The target is a phosphoribosyltransferase domain-containing protein from Eubacteriales; its family name refers to enzymes that transfer phosphoribosyl groups. The binder is a 66-residue minibinder built from helices. All structures here are computed models, and each change in binding is judged by a structure predictor's confidence in the interface, never by a laboratory measurement.

Target sequence: MNFFNMALDFIFPPICGICGEINKNYICTKCYKDIRRLEKCITNKYNNKYYSEHLYIFKYEGTIRKKIIEYKFEDKAYLYKTFSEIFIKNKTVCNYIKKYDVLIPVPISNKRKRKRGYNQSELICKELSTKLDVPICMNVVIKYKDNKSQSTLNKAERIKNVEDVYIIKNINKIKDKKVLLVDDIYTTGSTVNEIANNLIKSGVKDVGIITIAKD

Starting binder: MDFSNLTPFELAFAFQLLEAVIAKDISNEEFERMLADAKRADPSLDEDLMRDVFQEIQLYHRQHNQ

The predicted pose of the binder on its target:
């Protein structure tokens, strides 16, 4: 018997992240039925990027856009439970994730992590890792220079500094492995392509991407 | 998260954290002080697990108070 988990559920019963109603799970049956109608679950494949494929579940619009904004910018990190349930309930998504040897969350800046107290991609990664039994590797991709003072650099250094944001650590944990980068929104893919480039250079076998949404 | 594998000391600390968060939304600085004290009392304490416990308590507390 686990008294602590029971106490948490008693004091803080699950709430559906979509409608806000108390529920047995973090997405209720009604809201999940509506969300399923929005699922695209499209896997794009690439031969001109440092990653081979990208699965996204939703278009970045409507209710999904609103919930991602709440998740990222409105201190509603608990929505990771709802998004993770949506991932796990989708067989196509689960099969895609299980193709990979290890999950890596895309980092946020150190400034943003200190302000929020969490990285939203880390929360989803930890939940997926536990539920799907795919290892997570933290502290591999580091956003090093996004907080470098642009005002103390000349114009050429500012442009170059922005382009050299990500470094790879703990290479032995990822060498020869298929790595899945987890993020919330895919826009141009330039960030994940830069990270994927650095991962490939570090000896990673293959890089895939999964996001909640694509813009 | 599932916290089924807490040691007896970790379990006592988890309830201490829960009580503290319910009484007020304690800061990360206050948490780190409590964690350091707990680690000194039990050097076998899994600090990363306790950070996950604190994070979950905070997330639930904020969800139910919004």
């Amino acid at each position: 018997m686990n008294f602590f988990n029971m106490a948490l559920d008693f004091i803080f019963p699950p709430i559906c992240g979509i409608c806000g109603e108390i529920n047995k799970n973090y997405i209720c049956t009604k809201c999940y039925k509506d969300i399923r109608r929005l699922e695209k679950c499209i896997t794009n494949k690439y031969n001109n990027k440092y990653y081979s494929e990208h699965l996204y579940i939703f278009k970045y619009e409507g209710t999904i856009r609103k919930k991602i904004i709440e998740y990222k910018f409105e201190d509603k990190a608990y929505l990771y439970k709802t998004f993770s349930e949506i991932f796990i309930k989708n067989k196509t998504v689960c099969n895609y994730i299980k193709k990979y040897d290890v999950l890596i969350p895309v980092p946020i800046s150190n400034k943003r992590k200190r302000k929020r107290g969490y990285n939203q991609s880390e929360l989803i990664c930890k939940e997926l890792s536990t539920k799907l039994d795919v290892p997570i590797c933290m502290n591999v991709v580091i956003k090093y220079k996004d907080n470098k003072s642009q005002s103390t650099l000349n114009k050429a250094e500012r442009i170059k500094n922005v382009e050299d944001v990500y470094i790879i650590k703990n290479i032995n944990k990822i060498k020869d492995k298929k790595v899945l980068l987890v993020d919330d929104i895919y826009t141009t893919g330039s960030t994940v392509n830069e990270i994927a480039n650095n991962l490939i250079k570090s000896g990673v076998k293959d890089v895939g991407i999964i996001t909640i949404a694509k813009d | 998260m599932d916290f089924s594998n807490l040691t007896p000391f970790e379990l006592a600390f988890a309830f201490q954290l829960l009580e503290a968060v319910i009484a007020k939304d304690i800061s990360n600085e206050e948490f780190e002080r409590m964690l350091a004290d707990a680690k000194r009392a039990d050097p076998s304490l899994d600090e990363d697990l306790m950070r996950d416990v604190f994070q979950e308590i905070q997330l639930y507390h904020r969800q139910h108070n919004q």

The target's site has a greasy center, formed by F3, F4, A7, L8 and I11 on a helix and F12, P13 and I15 in the loop beyond. To one side lie A77, Y78 and Y80. Charge rings this surface: K81, R116 and K126 are basic, D9 and D75 acidic. The binder's helix 1 lays F15, L18 and I22 against the greasy center. Its helix 3 carries most of the remaining contacts, among them L59 on the tyrosines, Y60 near L8 and F12, and E56 paired with K81.

## Mutant 1: Q55I

Q55 sits on the binder's helix 3, where its polar side chain makes only slight contact with the target's G117, Y118 and L123. The substitution replaces it with a branched, greasy residue.

Predicted affinity for the Q55I variant goes up, and it becomes the new parent. I55 now rests firmly against Y118, probably because an aliphatic side chain suits an aromatic neighbor better than an amide does.

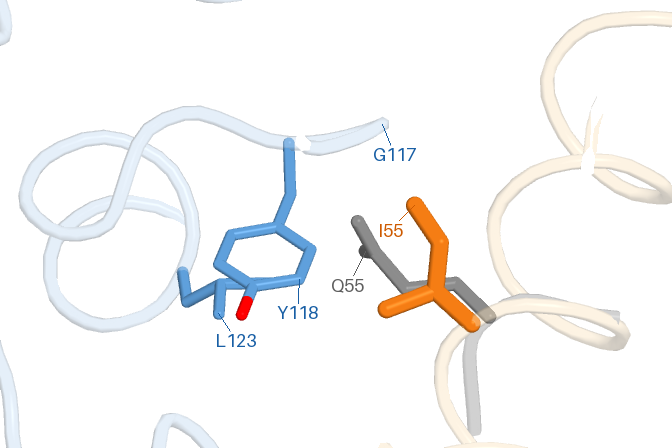
Close-up of Q55I, with the old side chain in gray, the new one in orange and the target's G117, Y118 and L123 in blue. Only one of the repeated predictions is pictured each time, with dashes for its possible hydrogen bonds; the text follows the consensus of the predictions, so the two can differ.

## Mutant 2: D2E + F3H + R62E + Q63M

In the parent's N-terminal loop, D2 grazes the target's N5, while F3 lies on F4 and L8 and hydrogen-bonds through its backbone to N2 and N5. On helix 3, R62 pairs with D75, and Q63 contacts I15 and Y78, its side chain also bonding to the backbone of I15.

The modelled effect of these four substitutions on target engagement is a reduction relative to the parent, which is kept. H3 loses its steady contacts, E62 switches partner to R116, and M63 adds Y26 but gives up the hydrogen bond. The loss of F3's aromatic anchor may contribute, though the four changes cannot be separated.

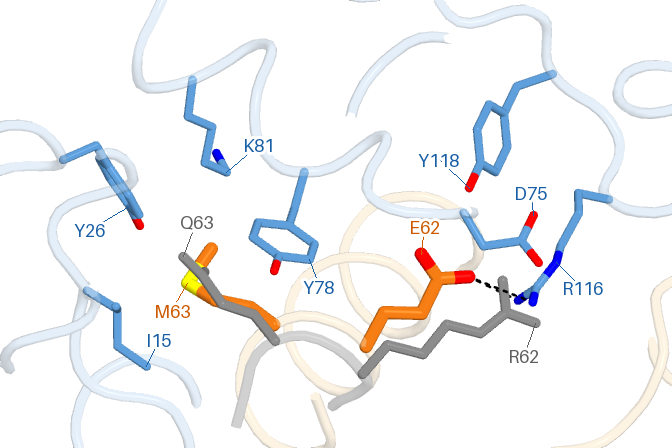
Close-up of Q63M and R62E, with the target's I15, Y26, D75, Y78 and R116 among the residues drawn.

## Mutant 3: S4Q + L18M + L59S + Q63E

S4, in the loop, barely meets the target's N2 and N5. L18 on helix 1 covers F4, I11 and F12. On helix 3, L59 spans A77, Y78, Y80 and Y118, and Q63 holds I15 and Y78.

In silico, the affinity of this variant declines relative to the parent, which stays in place. S59 reaches only A77 and Y78, and E63 loses the hydrogen bond to I15's backbone. A likely factor is that serine is too small and polar to cover the tyrosines, but its share is not isolated.

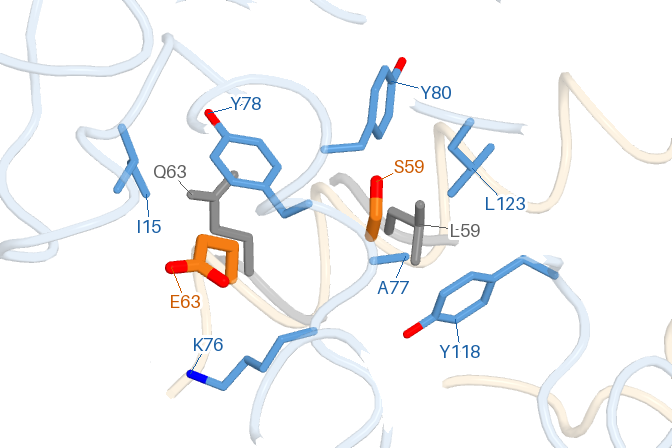
Close-up of L59S and Q63E, with the target's I15, A77, Y78, Y80 and Y118 among the residues drawn.

## Mutant 4: Y60R

Y60, on helix 3, packs against the target's L8, F12, Y26 and K81 and hydrogen-bonds to Y26. The substitution trades its aromatic ring for a long, positively charged side chain, with K81 close by.

For the binder in complex with the target, Y60R is predicted to be a strongly affinity-enhancing change, and it is carried forward. R60 still covers L8 and F12, while adding a salt bridge to D9 and a hydrogen bond to the backbone of F12. The new pairing with D9 plausibly outweighs the nearby like charge of K81.

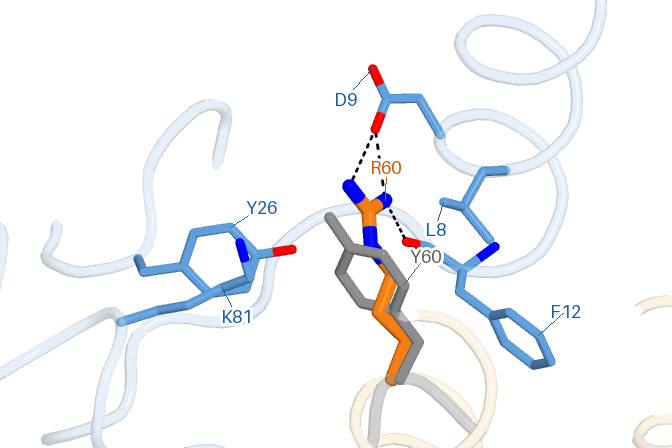
Close-up of Y60R, with the target's L8, D9, F12, Y26 and K81.

## Mutant 5: F15Y + R60N + R62N + H64R

F15 on helix 1 nestles among the target's F3, F4 and A7. R60 makes the contacts just described, R62 pairs with D75, and H64 touches F12, P13 and I15 while hydrogen-bonding to the backbone of P13.

With these four in place, the binder is predicted to underperform the parent by a wide margin, so the parent remains. Y15 keeps only F4, N60 loses L8 and D9, N62 barely meets D75, and R64 retains only F12. Replacing two arginines with short, neutral side chains removes both salt bridges, a probable part of the cost.

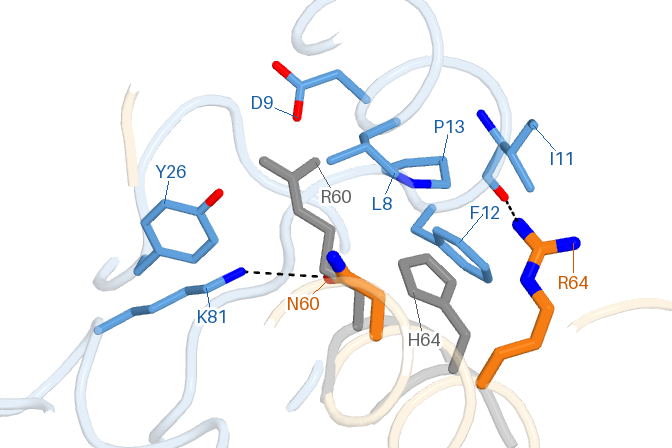
Close-up of R60N and H64R, with the target's L8, D9, F12, P13 and K81 among the residues drawn.

## Mutant 6: M1L + S4E + E56L + R60V

M1 bonds through its backbone to the target's E127, and S4 contributes little. E56, on helix 3, pairs with K81 and hydrogen-bonds to Y80; R60 covers L8 and F12 and pairs with D9.

Carrying this set, the binder falls far below the parent in predicted target binding, and the set is dropped. L1 and E4 change little locally. L56 turns to L8, and V60 keeps greasy contacts with L8, F12 and Y78. Both helix 3 substitutions remove charge, so the lost pairings with K81 and D9 are the likeliest explanation.

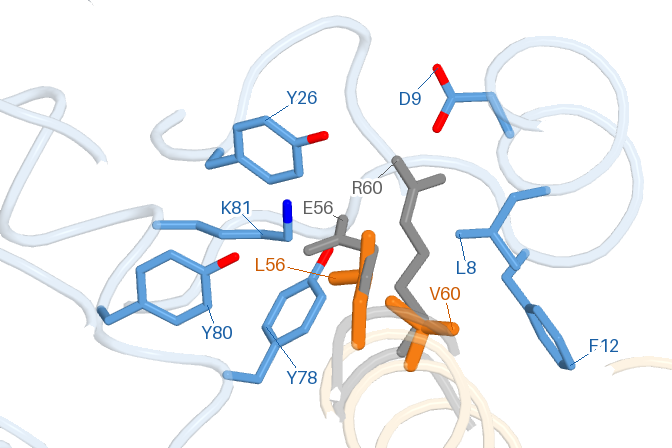
Close-up of R60V and E56L, with the target's L8, D9, F12, Y80 and K81 among the residues drawn.

## Mutant 7: L6D + F15A + L18Y + L59H

L6, in the loop, lightly touches the target's F4. F15 fills the space beside F3, F4 and A7, L18 covers F4, I11 and F12, and L59 lies over A77, Y78, Y80 and Y118.

Predicted affinity for this variant goes down sharply, and the parent stands. D6 and A15 have no steady target contact, and Y18 leaves F4. H59 keeps every contact of the leucine. The small alanine probably leaves the greasy center poorly filled, though the other changes may add to the loss.

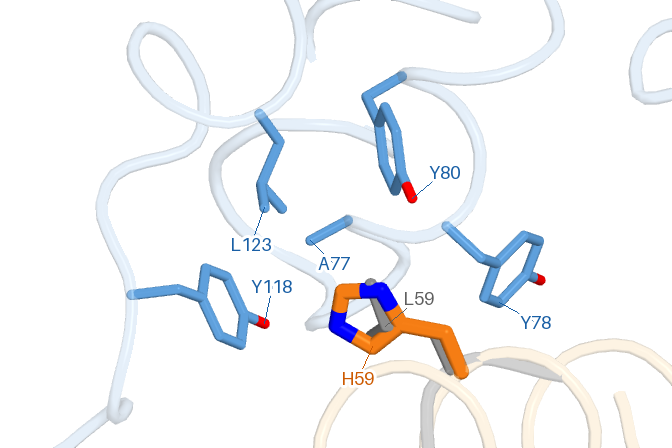
Close-up of L59H, with the target's A77, Y78, Y80, Y118 and L123.

## Mutant 8: A14L + L18I + N28E + L59V

A14 and L18 both face the target's F4 from helix 1. N28, on helix 2, hydrogen-bonds to the backbone of R114 and packs on R116 and G117. L59 covers the tyrosine patch.

The modelled effect on target engagement is a large reduction relative to the parent, which is retained. L14 still meets F4, I18 loses F12, E28 only grazes R114 and G117, and V59 no longer reaches Y80 or Y118. Valine's shorter side chain may cover the patch too thinly, but the contacts do not show which change matters most.

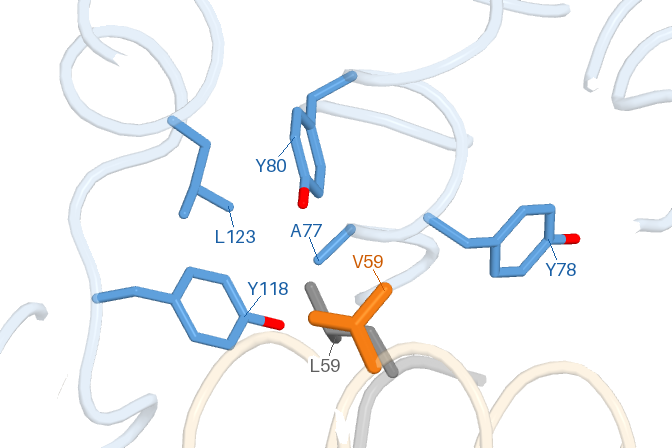
Close-up of L59V, with the target's A77, Y78, Y80, Y118 and L123.

## Mutant 9: N28W + R60L + Q63L + H64V

Here N28 bonds to the target's R114 backbone, R60 pairs with D9, and the side chains of Q63 and H64 bond to the backbones of I15 and P13.

In silico, this variant's affinity declines steeply relative to the parent, which is kept. W28 finds no steady contact, while L60, L63 and V64 keep some greasy contacts but none of the polar ones. The likely lesson is that greasy contact alone does not replace the lost charge pairing and hydrogen bonds.

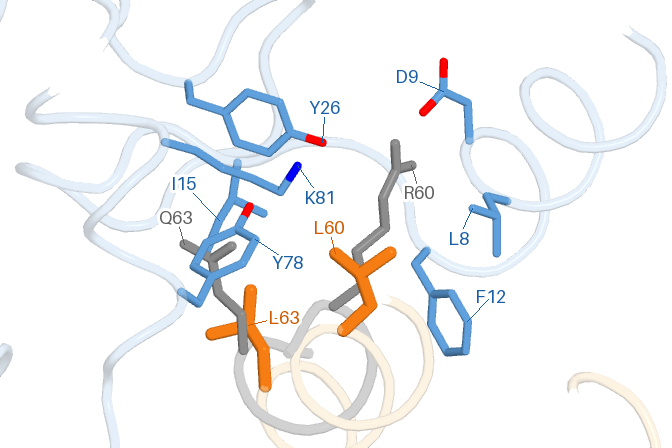
Close-up of R60L and Q63L, with the target's L8, D9, F12, I15 and Y78 among the residues drawn.

## Mutant 10: A14G

A14 sits on helix 1, its small side chain against the target's F4. The substitution removes that side chain.

For the binder in complex with the target, A14G is predicted to be an affinity-neutral change, and it is not carried forward. G14 barely meets F4, and L18 also loses F4, while L6 gains it. Alanine has little surface to lose, and L6 may make up some of the difference.

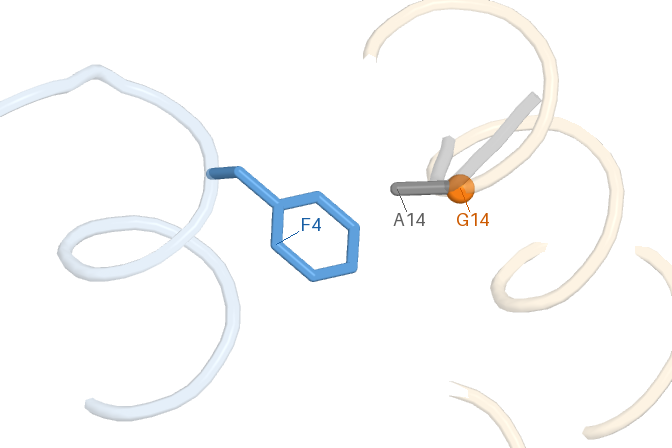
Close-up of A14G, with the target's F4.

## Mutant 11: N28L + Q58R + L59I + H61Y

N28 bonds to the target's R114 backbone and packs on R116 and G117. On helix 3, Q58 just reaches R116 and Y118, L59 covers the tyrosine patch, and H61 rests on F12.

With these four in place, the binder is predicted to outbind the parent, and all four are carried forward. L28 keeps R116 and G117, R58 hydrogen-bonds to the backbone of R116, I59 exchanges Y118 for L123, and Y61 stays on F12. The additional hydrogen bond may help, but credit cannot be divided among the four.

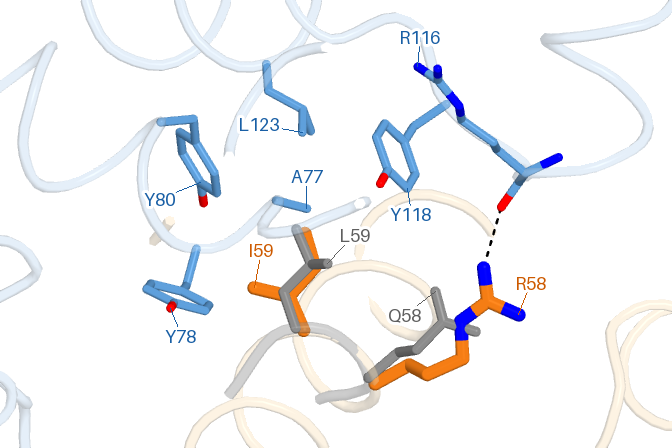
Close-up of L59I and Q58R, with the target's A77, Y78, Y80, R116 and L123 among the residues drawn.

## Mutant 12: I22V + E56N + R60K + Q66V

I22, on helix 1, packs on the target's I11 and F12. E56 pairs with K81 and bonds to Y80, R60 pairs with D9, and Q66, near the C-terminus, hydrogen-bonds to Y78.

Carrying this set, the binder is predicted to trail the parent badly, and the parent stays. V22 loses I11, N56 keeps only Y80, and V66 makes no steady contact. K60 still covers L8 and F12 but bonds to Y26 instead of pairing with D9. Two lost salt bridges are a likely contributor.

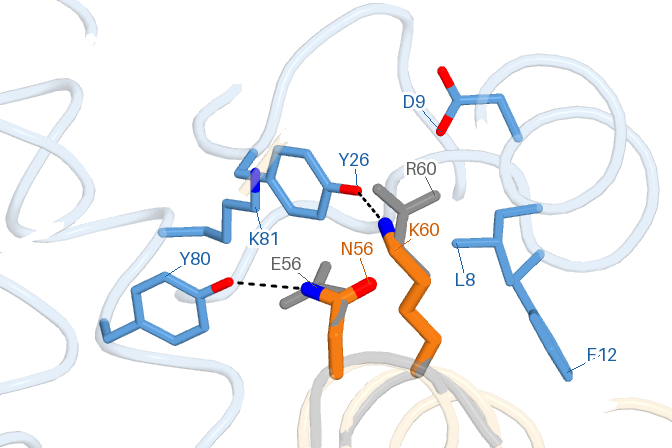
Close-up of R60K and E56N, with the target's D9, F12, Y26, Y80 and K81 among the residues drawn.

## Mutant 13: I59N

I59, on helix 3, packs against the target's A77, Y78, Y80 and L123. This lone substitution puts a polar amide there.

Predicted affinity for the I59N variant goes down, so isoleucine stays. N59 keeps A77 and Y78 but loses Y80 and L123. A polar side chain is probably a poor match for this largely greasy patch.

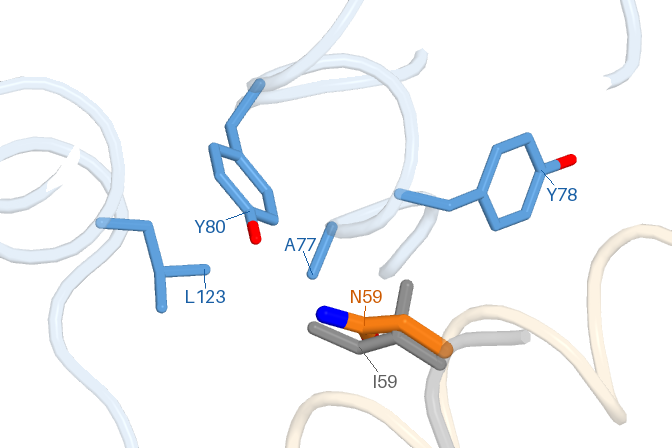
Close-up of I59N, with the target's A77, Y78, Y80 and L123.

## Mutant 14: I55M

I55 packs on the target's G117 and Y118. Methionine is also greasy, but unbranched and more flexible.

The modelled effect of I55M on target engagement is comparable to the parent, which is retained. M55 touches the same two residues, although L28 loses R116 and G117. The similar greasy character of the two side chains probably explains the small difference.

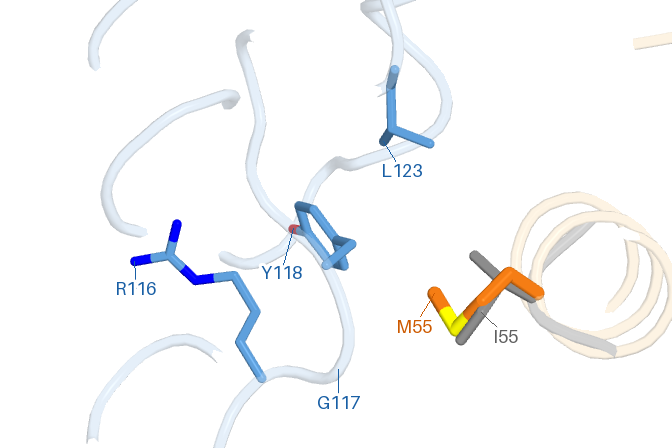
Close-up of I55M, with the target's R116, G117, Y118 and L123.

## Mutant 15: M1I + L18I + R58E + Y61T

M1 packs on the target's K126 and bonds through its backbone to Y80. L18 lies on F4, R58 bonds to the backbone of R116, and Y61 covers F12.

In silico, this variant's affinity declines greatly relative to the parent, which remains. I1 shifts its backbone bond to E127, I18 adds I11, and E58 forms a salt bridge with R116. T61, however, barely meets F12. Losing that aromatic cover may hurt, yet the contacts leave the size of the drop largely unexplained.

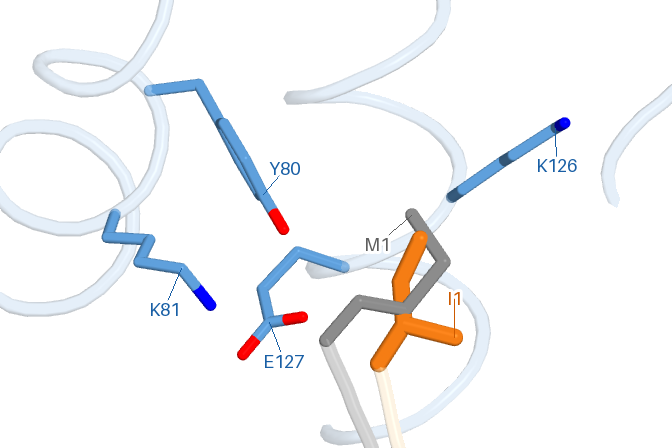
Close-up of M1I, with the target's Y80, K81, K126 and E127.

## Mutant 16: L6Y

L6, in the N-terminal loop, packs on the target's F4. The substitution introduces a larger, aromatic side chain.

For the binder in complex with the target, L6Y is predicted to be an affinity-reducing change, and leucine is kept. Y6 still contacts F4, but neighboring D2 loses N5 and F3 loses F4. The bulkier ring may crowd the loop's other contacts.

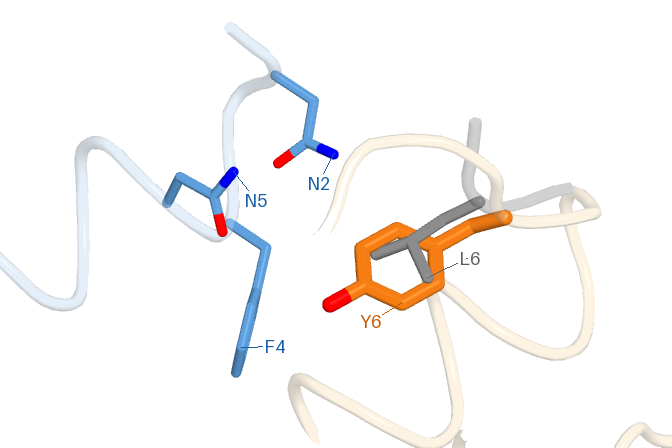
Close-up of L6Y, with the target's N2, F4 and N5.

## Mutant 17: M1Q + L6A + I59M + Q63M

M1 holds the target's K126 and Y80, L6 packs on F4, I59 covers A77, Y78, Y80 and L123, and Q63 holds I15 and Y78.

With these in place, the binder is predicted to fall far short of the parent, which is left unchanged. Q1 and A6 make no steady contact, M59 loses L123, and M63 keeps its packing but not its hydrogen bond to I15's backbone. Weakened anchoring of the N-terminal loop is a plausible cause, though not an isolated one.

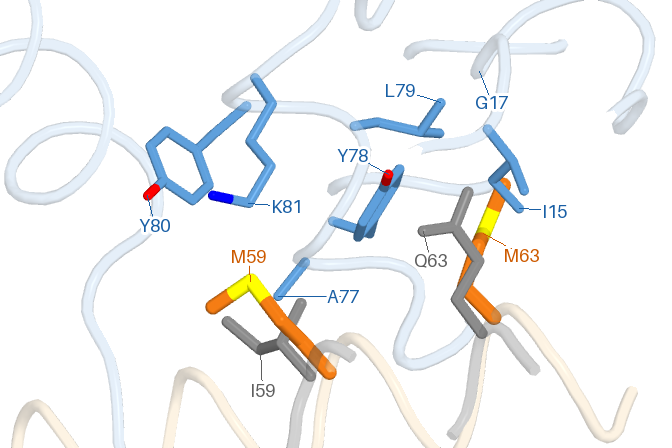
Close-up of I59M and Q63M, with the target's I15, A77, Y78 and Y80 among the residues drawn.

## The final design

The best design is the parent that emerges from mutant 11. It carries Q55I, Y60R, N28L, Q58R, L59I and H61Y, and its predicted binding is far better than the starting binder's.

Final binder: MDFSNLTPFELAFAFQLLEAVIAKDISLEEFERMLADAKRADPSLDEDLMRDVFIEIRIRYRQHNQ

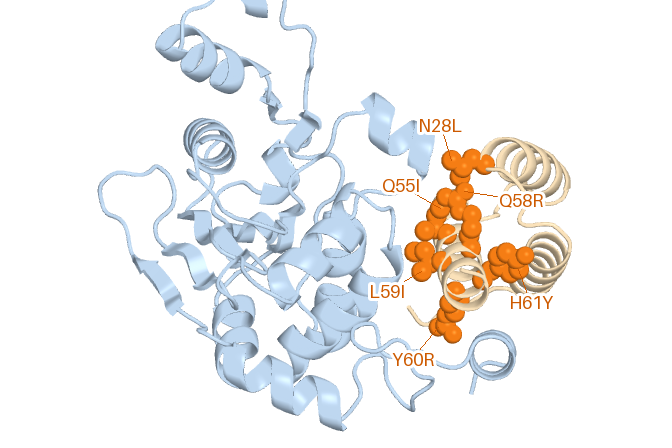
The whole final complex, with the target in pale blue, the binder in pale orange and the side chains that differ from the start as orange spheres.

## What this target wants from a binder

The predictions favor a greasy core ringed by well-placed charge. Position 60 gives the clearest signal: arginine covers the target's L8 and F12 while pairing with D9. Asparagine, valine, leucine and lysine all lose that pairing, and all appear in much weaker mutants, though always alongside other changes. Position 55 favors a greasy side chain against Y118, with isoleucine and methionine about equal. Position 59 favors a sizeable aliphatic one over A77, Y78 and Y80; asparagine there is worse on its own.

In the N-terminal loop, leucine at position 6 is favored over tyrosine, while position 14 tolerates glycine. Other preferences are less certain because the substitutions came in groups. They include keeping F15 in the greasy center, E56 opposite K81, and Q63 and H64 bonded to the backbones of I15 and P13. L28, R58 and Y61 arrived together, so their separate worth is unknown.

What to avoid, on these predictions, is giving up the charge partners of D9 and K81 for purely greasy contact, or placing small or polar side chains against the tyrosine patch. A new salt bridge is no guarantee either: glutamate at 58 or 62 pairs with R116, yet both mutants carrying such a change are predicted to bind less well.